Target, the uncharacterized Dictyostelium discoideum protein DDB_G0275933 (possibly one domain of it): MSKPRQSTLDPEDKKYLEIPDSEVVLPAAVDSYLRQKLKDQSLKECSSHVAAFADCSKDKYISVVWECRELQQLMKNCLVEYTTSERLIGMKREWVDASKKRIYEKRLQKELESKEPTPKK

Starting binder, an antibody Fv: VH: EVQLVQSGAEVKKPGASVKVSCKASGYSSDRSSVHWVRQAPGQGLEWIGGIYDYIDLIKYRRKFQGRVTMTADTSTSTVYMELSSLRSEDTAVYYCTRDGEDDYYENLAYWGQGTLVTVSS VL: DVQVTQSPSSLSASVGDRVTITCRSSQSLLDEFNKNQVSWYLHKPGKAPQLLIYGASNRASGVPDRFSGSGSGTDFTLTISSLQPEDFATYYCLQFSPDPNTFGQGTKVEIK

The site centres on the target's V25–P27 loop and the helix from A28 to Q36, alongside a helical surface spanning I89 to V96. Binder residues are marked HC (heavy chain) or LC (light chain) and numbered sequentially along each chain, not by an antibody scheme. All structures here are models, and every binding effect is predicted from them rather than measured.

## Trial 1: CDR-H1 and CDR-H3

As for HC R31Y+Y104L, the binder is predicted to end up binding worse. HC R31 originally rests against target W95 and R102 and hydrogen-bonds to target S99, while HC Y104 touches target E23 and bonds to target R107. The variant cannot be placed reliably, so its contacts offer no explanation. The starting design stays.

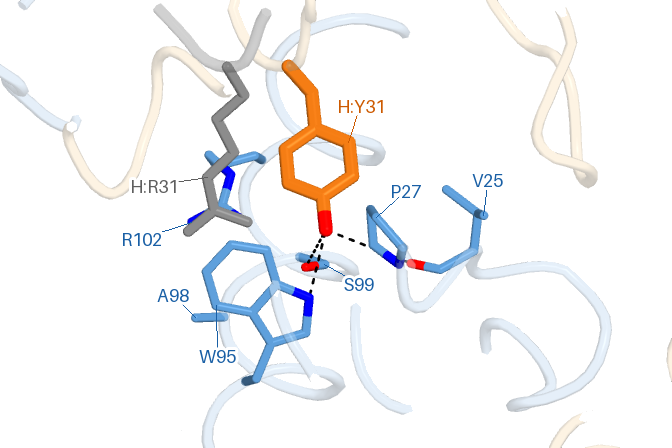
HC R31Y near target W95, S99 and R102, with the old side chain gray, the new one orange and target residues blue. In every panel, a dashed line is a polar contact in that particular model; the text counts only contacts that most of the models share.

## Trial 2: CDR-L1

The LC F33N+K35W variant looks, in prediction, like a worse binder than the starting design. LC F33 lies against target D21, and LC K35 hydrogen-bonds to the backbone of target S22 and V24. Tryptophan may be unable to replace lysine's flexible amine, but there is no dependable new pose to check. Both mutations are dropped.

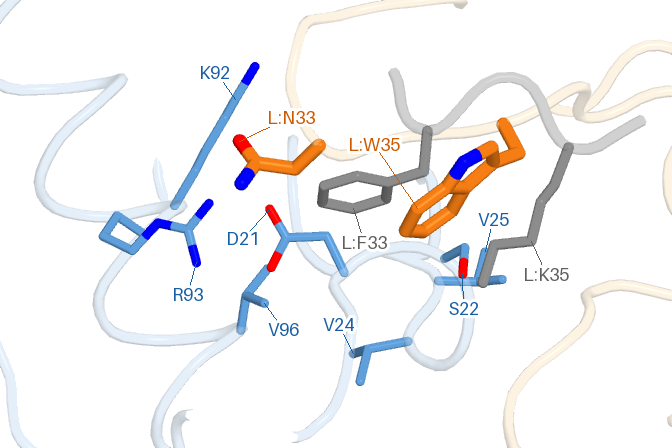
LC F33N+K35W with target D21, S22, V24 and K92.

## Trial 3: Two HC aspartates

With HC D30Q+D103Y, the modelled complex seems more loosely bound. HC D30 bonds to the backbone of target R5. HC D103 pairs backbones with target V25, touches target I103 and forms a salt bridge with target K106. Tyrosine cannot make that bridge, though the variant's pose is too uncertain to establish a cause. Neither mutation is kept.

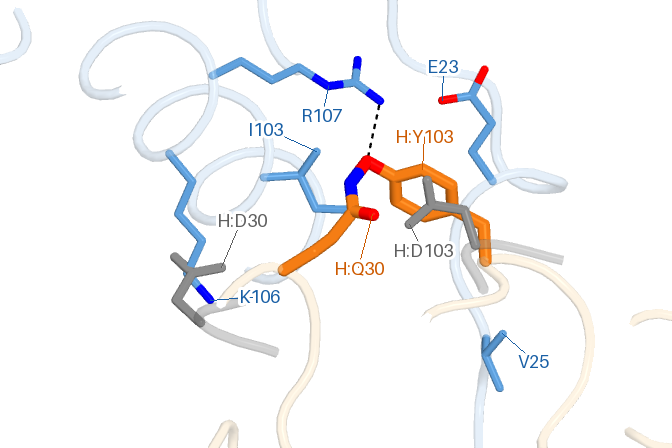
HC D30Q+D103Y with target V25, I103 and K106, the old binder overlaid on the new pose.

## Trial 4: Three charged residues

Taken alone, HC D103F+E106V + LC K35N is expected to bind less tightly than the starting design, which stays. Besides changing HC D103 and LC K35, it replaces HC E106, which lies against target P27 and bonds to the backbone of target A28. Valine's side chain cannot accept that bond, but no trustworthy pose shows which change matters.

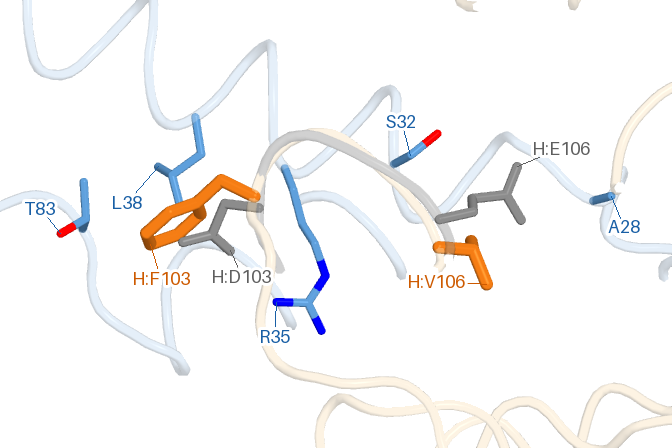
HC D103F+E106V with target A28, S32 and R35, the old binder overlaid on the new pose.

## Trial 5: CDR-H3

As for HC D103T+Y105E, the binder ends up with better predicted binding. HC T103 gives up the aspartate's contacts and makes no steady replacements, while HC E105 settles against target V25, which the tyrosine only grazed.

The pose shifts: HC I55 reaches target A29, and LC Q37 bonds to the backbone of target L26. Meanwhile HC R31 loses its bond to target S99, HC Y104 leaves target E23, and LC K35 releases target V24. The salt bridge to target K106 thus appears dispensable, and the gain may come from the new fit as a whole. Both mutations carry forward.

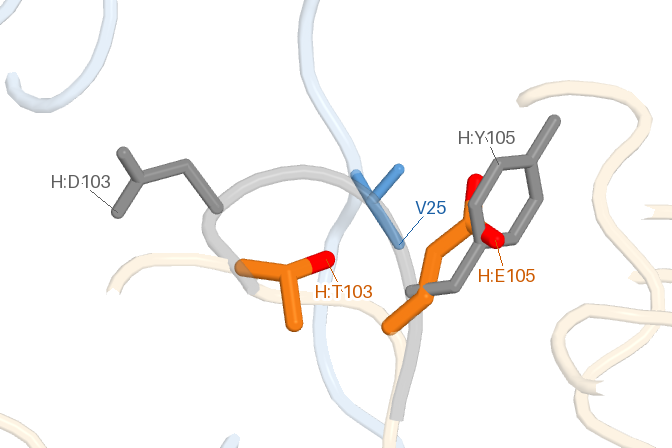
HC D103T+Y105E with target V25, the old binder overlaid on the new pose.

## Trial 6: CDR-L1 and CDR-L3

The LC N36S+Q37Y+P98V variant is modelled as a worse binder than the best design so far. LC N36 has no steady contact, LC Q37 bonds to target L26, and LC P98 touches target D31 while its backbone bonds to target S32. Losing proline's rigidity could unsettle that loop, but the variant has no clear pose and is set aside.

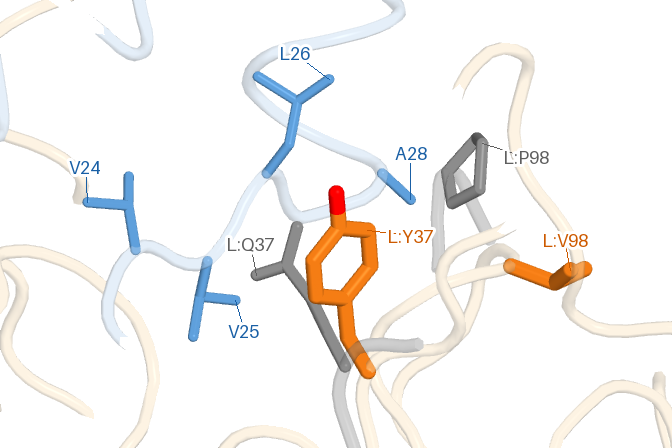
LC Q37Y+P98V with target V25, L26 and A28, the old binder overlaid on the new pose.

## Trial 7: CDR-H2 and CDR-H3

With HC D53N+L57Y+Y104L, the computed complex seems more tightly bound. Where HC L57 touched target A29, the longer tyrosine lies against target S32 and Y33 and hydrogen-bonds to that serine. HC L104 fits against hydrophobic target V25, which the old tyrosine merely brushed. HC position 53 has no steady contact either way, and HC I55 leaves target A29.

All three carry forward, though none is isolated. HC Y104L also appeared in trial 1, so a losing combination need not rule out its members.

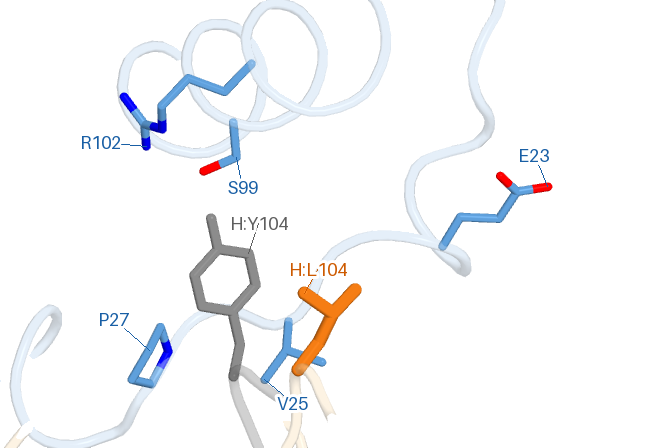
HC Y104L with target V25, P27, S99 and R102.

## Trial 8: CDR-H1 and CDR-L1

Taken alone, HC R31Y + LC N34T is predicted to bind slightly more tightly than the best design so far. HC Y31 makes no steady contact but removes a positive charge beside target R102. LC T34 keeps asparagine's hydrogen bonds to target D31 and K92 and adds packing against that aspartate. Elsewhere, HC L104 gains target P27 and W95, while LC K35 loses target S22.

Less repulsion or closer packing could explain the small gain, though trial 1 suggests any benefit of HC R31Y depends on context. Both mutations are kept.

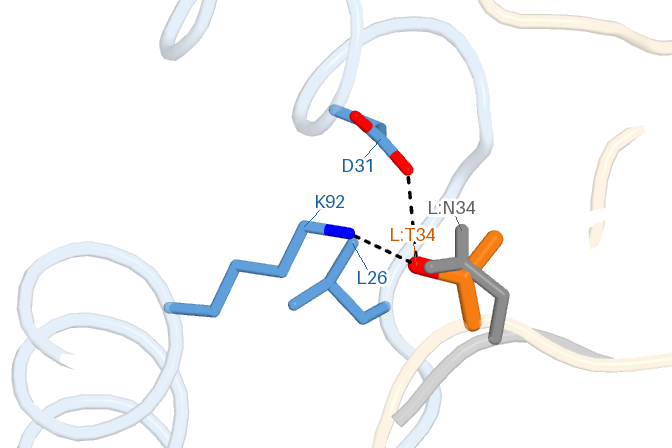
LC N34T with target L26, D31 and K92.

## Trial 9: Methionines in CDR-L1

As for LC E32M+Q37M, the binder is predicted to bind about as well as before. LC M32 rests on target I89, which glutamate hardly reached, while LC M37 loses glutamine's faint contact with target L26 and P27. HC E105 also leaves target V25. Gains and losses may cancel, and neither mutation is adopted.

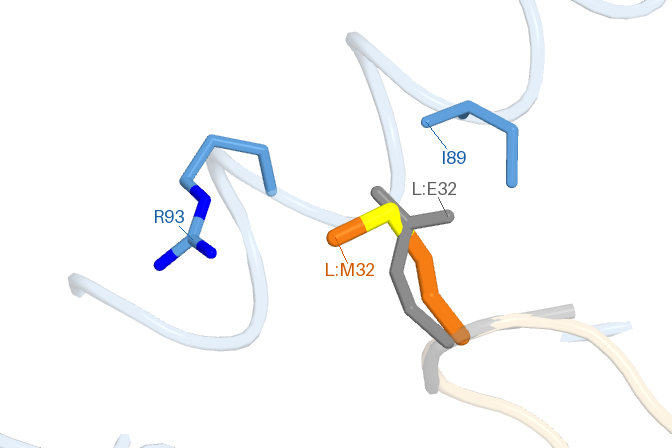
LC E32M with target I89 and R93.

## Trial 10: Two serines and a glutamine

The HC S28T+S32F + LC Q37E variant looks like a worse binder in the model than the best design so far. Neither HC position steadily contacts the target before or after, and LC E37 only skims target V25. The cost may be indirect: HC L104 leaves target P27 and W95, even as HC D30 gains a salt bridge to target R5. The mutations are dropped.

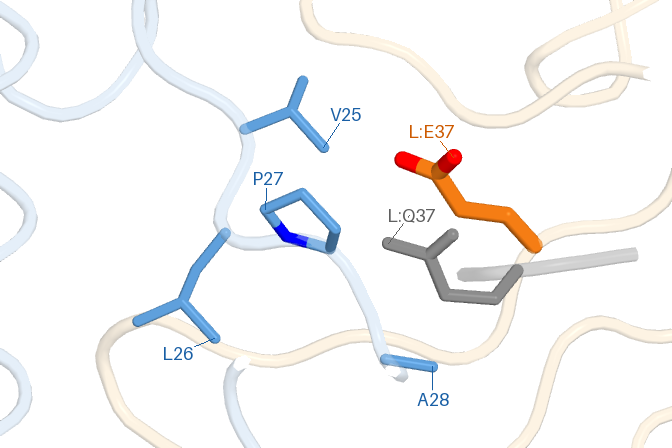
LC Q37E with target V25, L26, P27 and A28.

## Trial 11: CDR-H2 and CDR-L1

With HC Y57L + LC F33Y, the predicted complex seems more loosely bound. HC L57 returns to target A29, giving up target S32 and Y33. LC Y33 keeps phenylalanine's contacts with target L26, I89, K92, R93 and V96, and adds a hydrogen bond to that arginine. Losing HC Y57 is a plausible cause, consistent with trial 7, but HC L104 also leaves target P27 and W95. Neither mutation stays.

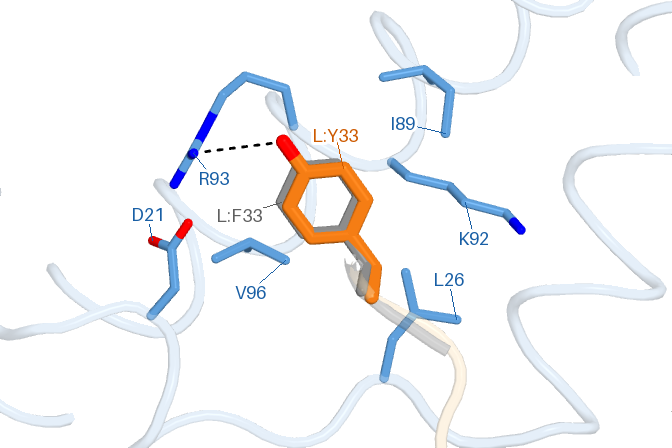
LC F33Y with target L26, I89, K92, R93 and V96.

## Trial 12: A lysine and a glutamine

Taken alone, HC K59N + LC Q37I may well, by prediction, bind as tightly as the best design so far, which is retained. HC K59 grazes target A29 and S32, asparagine grazes only the serine, and LC I37 has no steady contact. Both positions touch the target so lightly that there is probably little to lose.

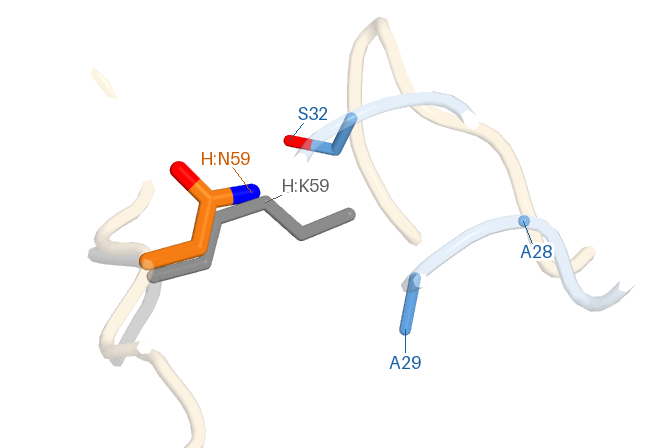
HC K59N with target A28, A29 and S32.

## Trial 13: CDR-H1 and CDR-H3

As for HC S28T+N107K+A109E, computed binding ends up about the same. None of these positions steadily touches the target before or after. New contacts elsewhere, including a salt bridge from HC D102 to target K106, bring no clear net gain, and the mutations are not kept.

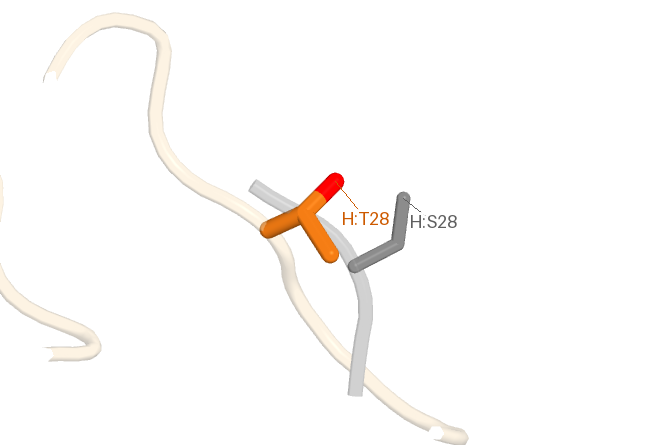
HC S28T, with no target residue close enough to draw.

## Trial 14: CDR-L1

The LC T34Y+Q37N variant is predicted to be a worse binder than the best design so far. LC Y34 lies against target A28 and loses threonine's bonds to target D31 and K92, while LC N37 makes no steady contact. Tyrosine may be too large to serve that charged pair. HC L104 again leaves target P27 and W95, and the variant is dropped.

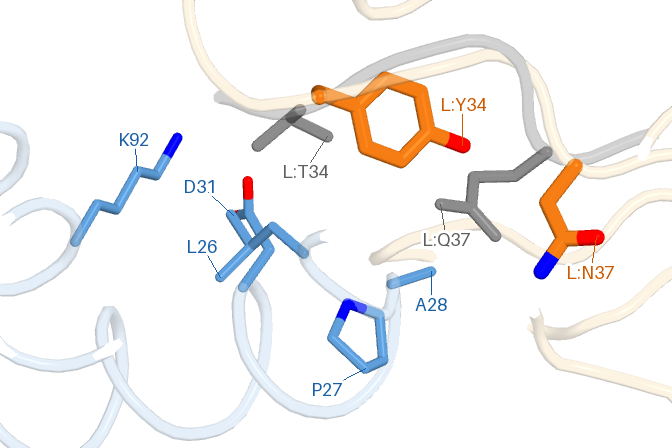
LC T34Y+Q37N with target L26, A28, D31 and K92.

## Trial 15: CDR-L1 and CDR-L3

With LC T34V+F96L, the modelled complex seems more loosely bound. Valine resembles threonine in shape but lacks its hydroxyl, and the bonds to target D31 and K92 disappear. LC position 96 only brushes target A28 either way. That points to the hydroxyl without isolating it, as HC L104 and HC E106 also lose target P27. Neither mutation is kept.

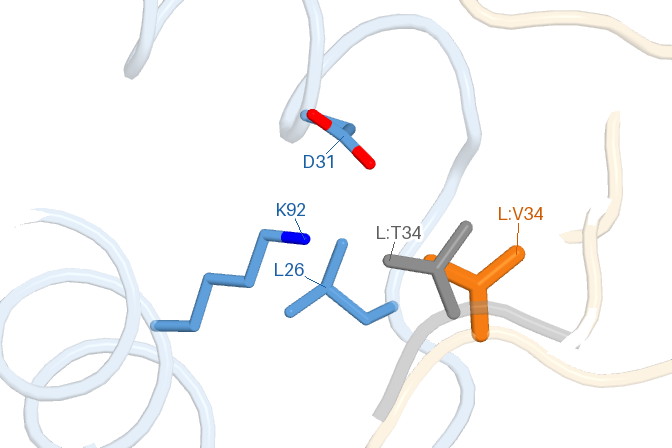
LC T34V with target L26, D31 and K92.

## The resulting design

The best design overall comes from trial 8 and carries HC R31Y+D53N+L57Y+D103T+Y104L+Y105E + LC N34T: VH: EVQLVQSGAEVKKPGASVKVSCKASGYSSDYSSVHWVRQAPGQGLEWIGGIYNYIDYIKYRRKFQGRVTMTADTSTSTVYMELSSLRSEDTAVYYCTRDGEDTLEENLAYWGQGTLVTVSS VL: DVQVTQSPSSLSASVGDRVTITCRSSQSLLDEFTKNQVSWYLHKPGKAPQLLIYGASNRASGVPDRFSGSGSGTDFTLTISSLQPEDFATYYCLQFSPDPNTFGQGTKVEIK

It is predicted to bind far better than the start, with moderate confidence in the modelled interface.

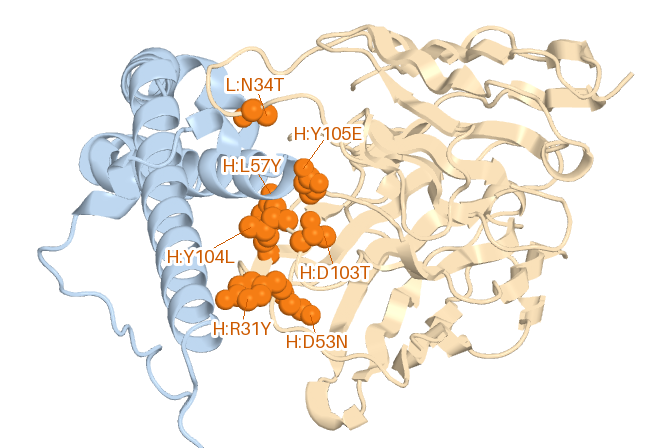
The whole final complex, with the target pale blue, the binder pale orange and side chains that differ from the start as orange spheres.

## What this target wants

Because mutations came in groups, individual preferences are inferences. Around the target's loop, the predictions favor hydrophobic HC L104 against target V25, P27 and W95, with HC E105 beside target V25 and HC E106 bonding to the backbone of target A28 and A29. Along the adjoining helix, they favor a hydrogen-bonding aromatic, HC Y57, at target S32 and Y33, supported by packing from HC Y52, HC I55 and LC P98.

On the other helical surface, the favored arrangement sets aromatic LC F33 against target I89, K92, R93 and V96, with acidic LC D31 pairing with target K92. LC position 34 appears to need a small polar side chain that bonds to both target D31 and K92.

The predictions argue against bulky or purely nonpolar residues at LC position 34, against returning HC position 57 to leucine, and against changes that draw CDR-H3 off target P27, even when they add a salt bridge elsewhere.